Mutational analysis of a nanobody against Cupin domain-containing protein 5

The target was Cupin domain-containing protein 5 from Pseudonocardia.

Target sequence: MFQNNSVLVPTTLADAVIHLHGDGAAEAAARRGGTAPGRWTVAAVRARSDADLHSDVWERHADGDEVLCAMSGGFDVHVRAADGGRETVVALTAPGSAVVVPAATWHRVSVRDPGDLLAVTRRSGTTHEHVREPGRPR

Starting nanobody sequence: QVQLVESGGGLVQPGGRLRLSCAASGFDLEDAIMQWYRQSPGTERELVAAIFISDGSTDYGDSVKGRFTISRDNAKTTVYLEMNSLKPEDTATYYCSAYQDFRTYWGRGTQVTVSS

Folding the sequences together gives this model.
Amino acid sequence: MFQNNSVLVPTTLADAVIHLHGDGAAEAAARRGGTAPGRWTVAAVRARSDADLHSDVWERHADGDEVLCAMSGGFDVHVRAADGGRETVVALTAPGSAVVVPAATWHRVSVRDPGDLLAVTRRSGTTHEHVREPGRPR
Amino acid sequence: QVQLVESGGGLVQPGGRLRLSCAASGFDLEDAIMQWYRQSPGTERELVAAIFISDGSTDYGDSVKGRFTISRDNAKTTVYLEMNSLKPEDTATYYCSAYQDFRTYWGRGTQVTVSS
């Protein structure tokens, strides 16, 4: 689509995402969610606190690796073994710091210093799990 | 375009019951976390209940555990909050919220008033 002028029009990732397709095409799109297979999605969030990232929830992306990049501020990427035991933490504290989270790895992100986090994620096969909190009734 | 629309609020006596609904449109909820928050004037929004759409697991704020139940329909397009044993302290605007892909979406809210 595009039938308007050939002028490039910038998109803000606060309101949109960019989908990257296997044939090399890329397109900006509204944030509608979804787990369509065969693509990665570039998204960004300005995170002021852990709530902006739902840091109390583990995520797992079965179908592809994920890139997480601190564009500003600082973030902790918490990674846990499939058996639910050991957590390790990767800190992203210098501007441009990034990590690749391997497919099917349970992870969550918390805010060390408020800032902008960029993600490139393949969301098909995504699942979630609560962080277990003390005192929560069954 | 994503929209969340709440309904079912109203005036009810203490001990009463209400059922809130939140209809989502323009939104593929498969990997979403759907939530109800509430807010009284002069206070911060408070989490009431959450449901993970992919597997149906739930979580609740301490003040509503055992009285409120969050659920989803089979098509995963509507989320409900069943509110039992309502108290004056439950009076608030109730907001439906969706979190997905680093973004939180909010509905406009529906008022629940519990008074005699």

All structures and binding changes were computed predictions of each variant's interface, not measurements.

The E30I/Y99L form of the binder (numbered sequentially along the chain) was predicted to grip the target less tightly than the starting design, the first incumbent. In CDR3, Y99 had rested against target L53 and H54 and hydrogen-bonded to the L53 backbone, while E30 in CDR1 only grazed target T35. The mutant could not be placed reliably, and neither mutation could be blamed alone.

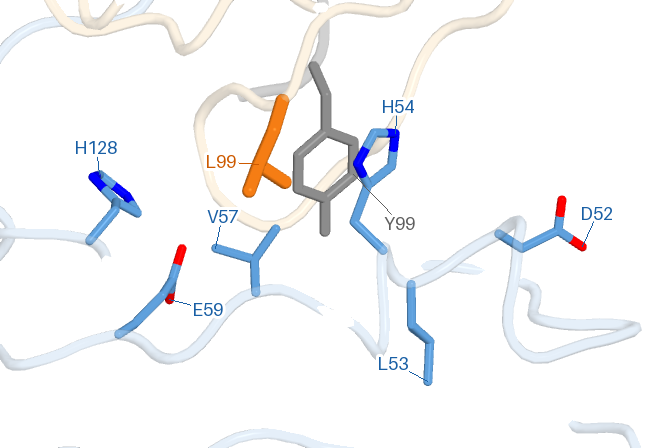
Y99L near target L53, H54 and V57, with the old side chain gray, the new one orange and target residues blue. Dashes in these pictures mark polar contacts in a single prediction; the text follows the consensus of the predictions, so the two can differ.

Incorporating F52A and Y99D reduced predicted affinity. F52 in CDR2 had lain against target V57, H128 and H130, so the pair removed two aromatic rings from the interface. The resulting binding mode was uncertain.

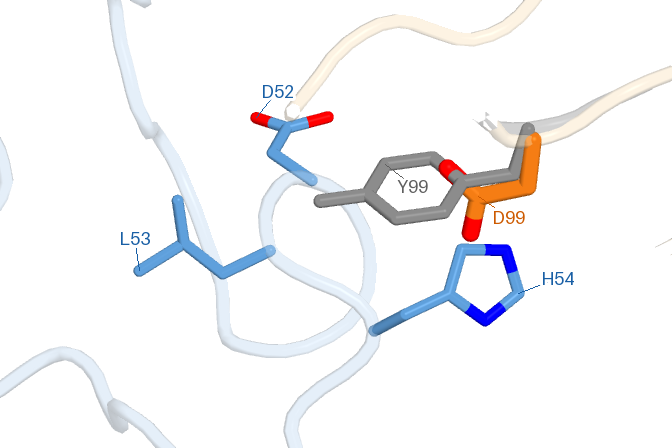
Y99D, superimposed on the incumbent's pose, beside target D52, L53 and H54.

S57A with Y99D seemed to hurt modelled binding. No dependable pose emerged, but S57 in CDR2 had made no steady target contact, leaving Y99D the likelier cause.

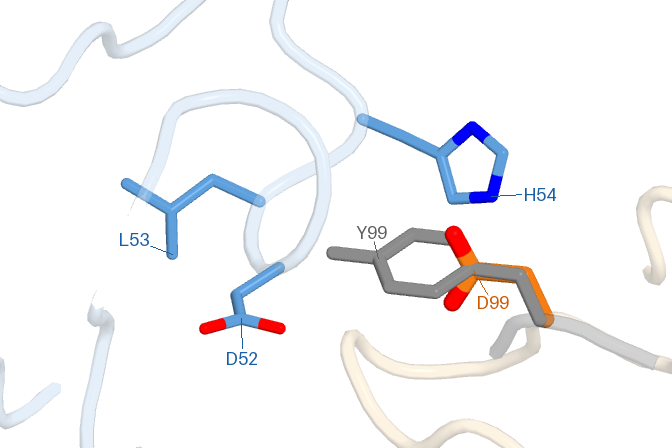
Y99D from the S57A/Y99D mutant, overlaid on the incumbent's pose, with target D52, L53 and H54.

With D31R and F102I, the binder was expected to bind less strongly. D31 in CDR1 had formed a salt bridge with target R123, and F102 in CDR3 had touched target V45, L117 and A119. The new arginine may have repelled R123, although the mutant's placement was too uncertain to tell.

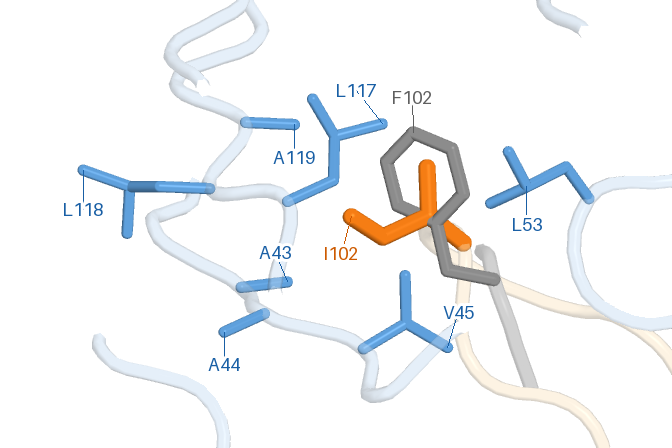
F102I with target V45, L117 and A119.

Carrying G26I and S57G, the binder was impaired in predicted binding relative to the incumbent. G26 in CDR1 had only brushed target R32, S57 had no stable partner, and the mutant's pose was unresolved, so contacts did not explain the result.

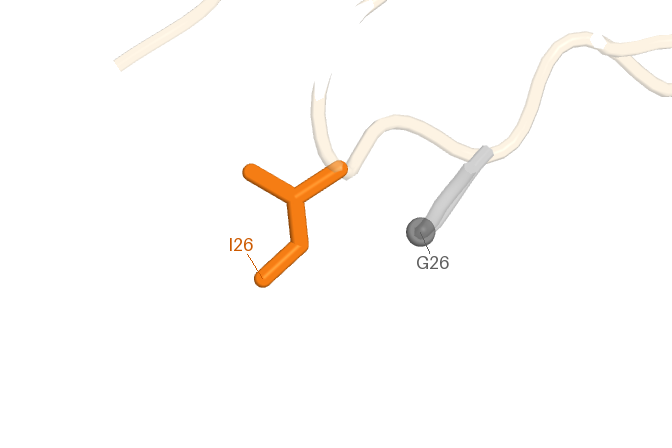
G26I, with no target residue close enough to be drawn.

The Y99H/D101Y form was predicted to hold the target about as tightly as the incumbent and was not retained. H99 gave up the hydrogen bond to target L53 for one to E59. Y101 in CDR3 preserved contacts with target R31 and R123 and added bonds to the G33 and G34 backbone. Binder D28 lost its backbone bond to target R32, and gains and losses may have cancelled.

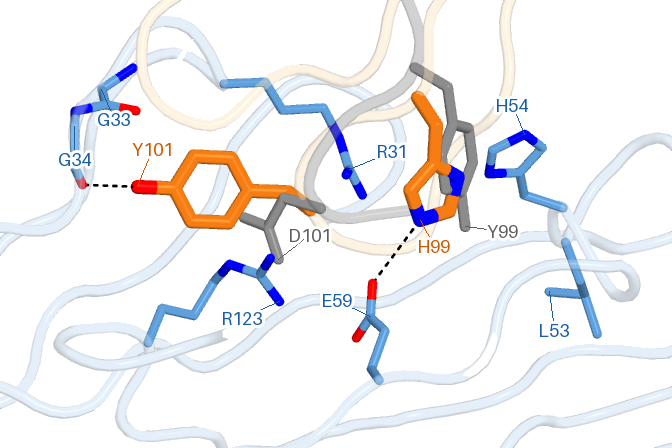
D101Y and Y99H with target R31, G33, G34, H54, E59 and R123.

Incorporating F52D and T104S boosted predicted affinity, and this mutant became the incumbent. Binder D52 replaced aromatic packing with a hydrogen bond to target H128. In CDR3, where T104 had lacked a steady contact, S104 hydrogen-bonded to target H54 and the backbone of target A51 and D52. Binder S97 also gained a bond to H54. The smaller serine plausibly fitted closer to this stretch, though neither mutation was tested alone.

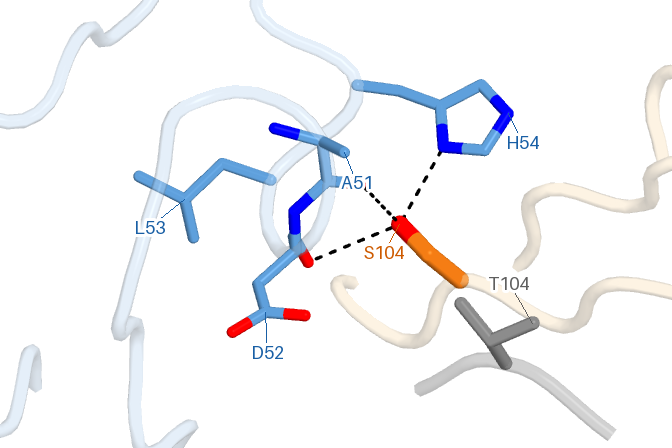
T104S with target A51, D52, L53 and H54.

D28Y with Y105G appeared to harm computed binding. Y28 in CDR1 leaned on target R32, which D28 had scarcely reached, while G105 in CDR3 lost a marginal contact with target R31. Binder D31, I33 and Y99 each lost some packing, perhaps because glycine loosened CDR3.

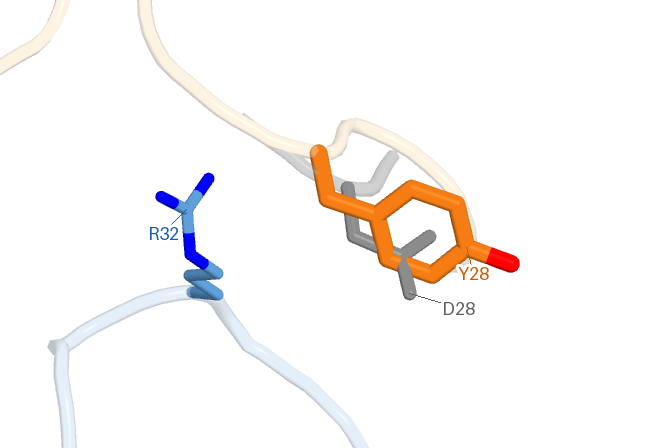
D28Y with target R32.

Once mutated by I33V and R103K, the binder was predicted to bind far less strongly. I33 in CDR1 had contacted target H128 and H130, and R103 in CDR3 had hydrogen-bonded to the target A14 backbone. Both changes were conservative, yet no reliable complex was obtained, suggesting that side-chain size or shape mattered at one or both sites.

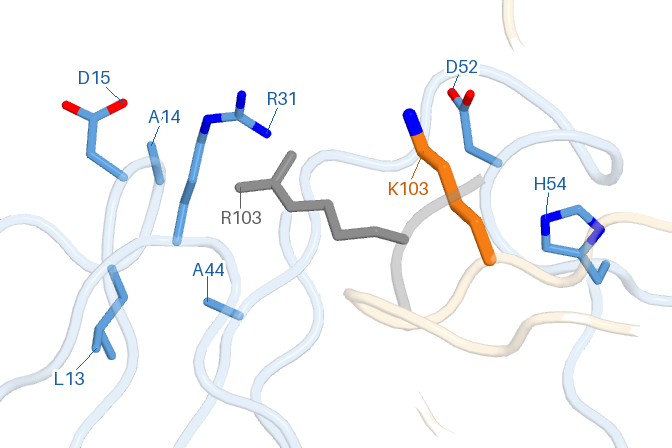
R103K with target L13, A14, D15 and R31.

Carrying Y99L and F102K, the binder improved on the incumbent in predicted binding and replaced it. F102 had sat among target V45, L68, L117 and A119, whereas K102 formed salt bridges with target E59 and E66 and hydrogen bonds with H61 and H107. L99 settled against target H54 and V57. Pairing an amine with this acidic, histidine-lined pocket probably outweighed the nearby positive charge of target R123 and the loss of that residue's salt bridge to binder D31.

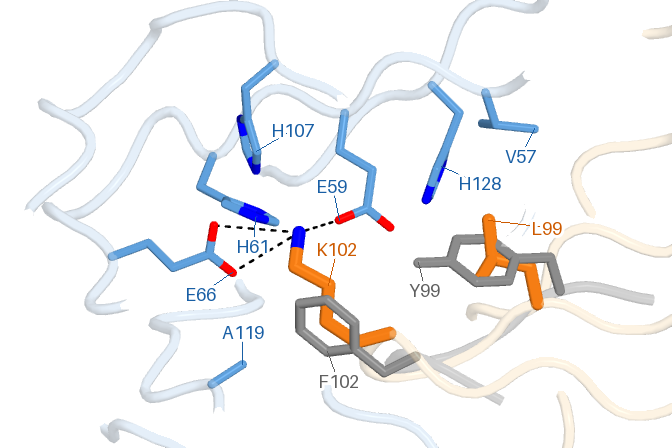
F102K and Y99L with target V57, E59, H61, E66 and H107.

The F27L/S104E form gripped the target far less tightly in the prediction. F27 in CDR1 had been peripheral, but S104 had hydrogen-bonded along the target backbone from A51 to H54. A long, negative glutamate would presumably fit poorly beside target D52, although no trustworthy pose was available to confirm this.

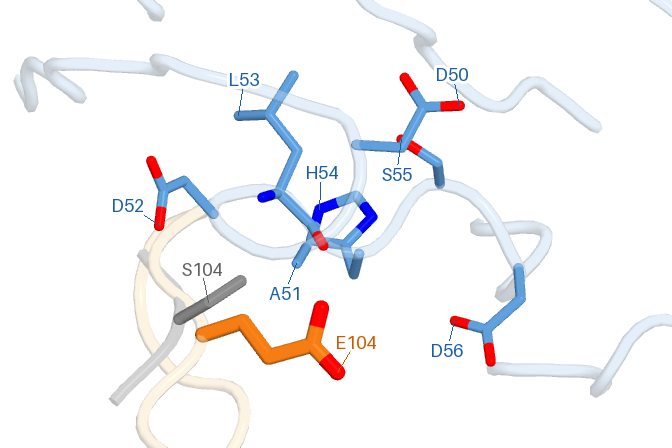
S104E with target residues D50 to D56.

Incorporating K102Y alone lowered predicted affinity. Tyrosine hydrogen-bonded to target E66 and H107 and touched L68 and A119, but the salt bridges and the bond to H61 disappeared. This suggested that the pocket preferred a positive charge to a neutral hydroxyl.

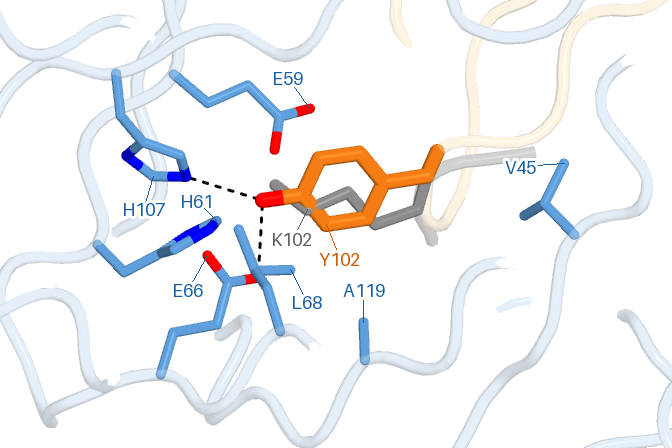
K102Y with target E59, H61, E66, L68 and H107.

I33Y seemed to help modelled binding greatly and was carried forward. Isoleucine had by then touched only target H128, whereas tyrosine spanned V57, H128 and H130 and hydrogen-bonded to H130, a partner that binder Q35 lost. The links from binder D31 to target R123 and from binder D52 to target H128 also returned. A ring bearing a hydroxyl appeared well matched to histidines, which offer both flat faces and polar nitrogens.

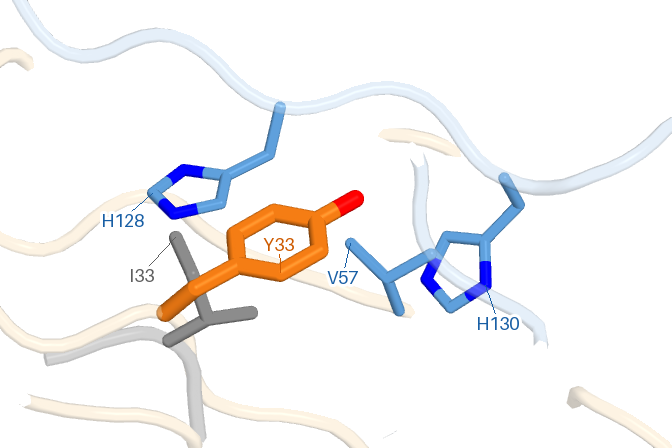
I33Y with target V57, H128 and H130.

With the reversions L99Y and S104T, the binder was expected to bind less strongly. Y99 recovered its bond to the target L53 backbone, but T104 merely rested on target H54, without serine's hydrogen bonds. Binder S97 and K102 also lost bonds to target H54 and H61, respectively. The added bulk may have disturbed this polar network.

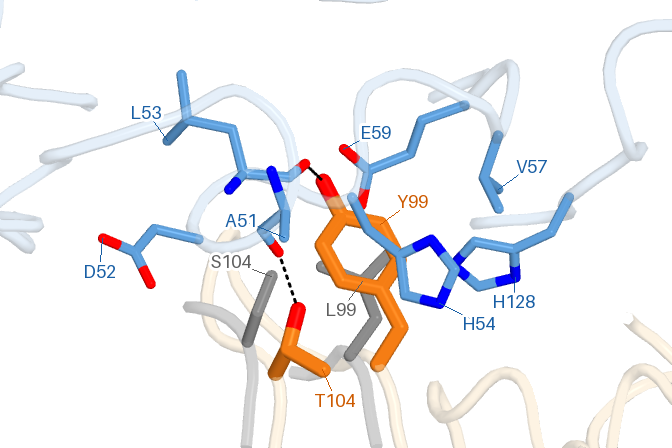
L99Y and S104T with target A51 to H54, V57 and E59.

Carrying K102Y, now alongside Y33, the binder was severely impaired in predicted binding relative to the incumbent. Tyrosine again bonded to target E66 and H107 without replacing the salt bridges, and binder L99 and D101 lost packing against target E59 and R123, respectively. The repeated loss supported a role for lysine's charge.

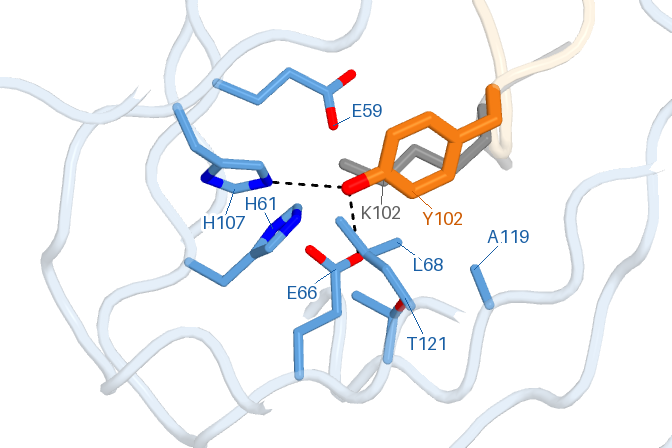
K102Y with target E59, H61, E66, H107 and A119.

The Y33W/R103P form was predicted to hold the target far less tightly. W33 covered the same target residues as tyrosine but lacked the hydrogen bond to H130. P103 kept a contact with target R31 while losing arginine's bonds to the target backbone at L13, A14 and A44. Either loss, or proline's constraint on the loop, could have been responsible.

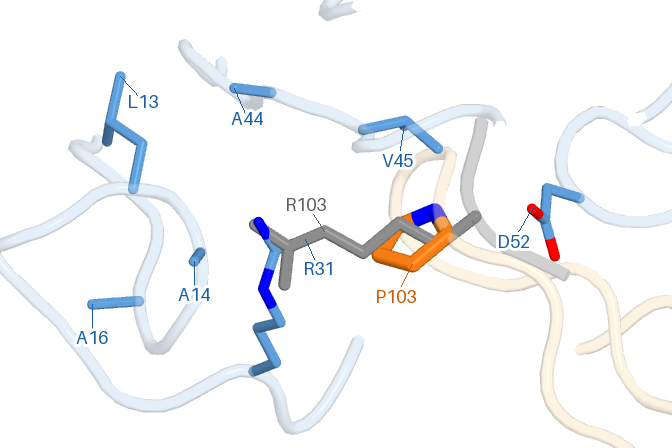
R103P with target L13, A14, R31 and A44.

Incorporating D31N and S97Y sharply reduced predicted affinity. Neutral N31 touched target T35 and R123 but lost the salt bridge and a bond to the target G34 backbone. In CDR3, Y97 pressed against target H54 where serine had hydrogen-bonded, and binder Y37 lost contact with target D56. Both mutations traded polar bonds for simple packing, and their effects could not be separated.

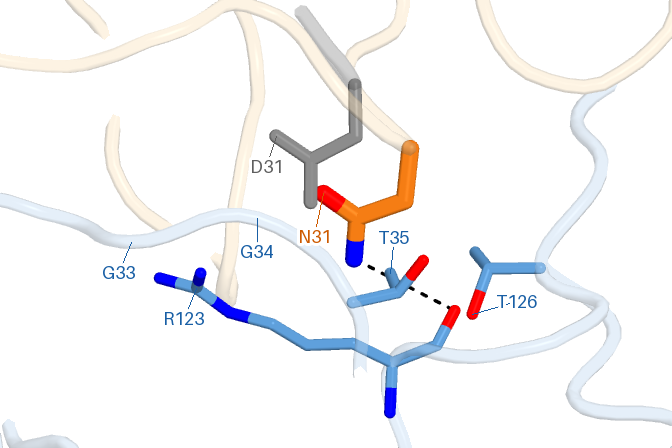
D31N with target G33, G34, T35 and R123.

The best design combined I33Y, F52D, Y99L, F102K and T104S. It had a confidently modelled interface and was predicted to bind far better than the starting nanobody.

Final sequence: QVQLVESGGGLVQPGGRLRLSCAASGFDLEDAYMQWYRQSPGTERELVAAIDISDGSTDYGDSVKGRFTISRDNAKTTVYLEMNSLKPEDTATYYCSALQDKRSYWGRGTQVTVSS

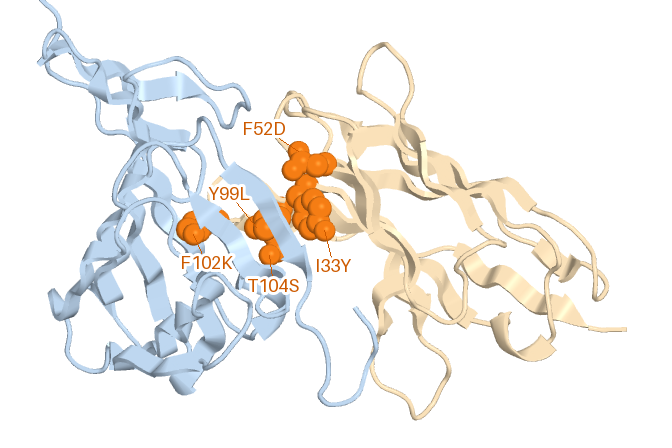
The final complex, with the target pale blue, the binder pale orange and side chains that differ from the start as orange spheres.

Overall, the predictions favored a largely polar interface carried by CDR3 and supported by CDR1. Single mutations gave the clearest evidence, for lysine at binder position 102, facing target E59, E66, H61 and H107, and for tyrosine at 33, against target V57, H128 and H130. Paired mutations pointed less directly to small hydroxyl side chains at binder positions 104 and 97 along target A51 to H54, arginine at 103 to reach the target backbone, and aspartate at 31 opposite target R123. Leucine at 99 and aspartate at 52 belonged to improved binders, but their own contributions were never isolated.

The predictions disfavored tyrosine in place of lysine at binder position 102. They also disfavored pairs of mutations that removed the negative charge at 31, enlarged S97 or S104, replaced R103 or put aspartate at 99. Against this target, added bulk generally did not make up for lost salt bridges and hydrogen bonds.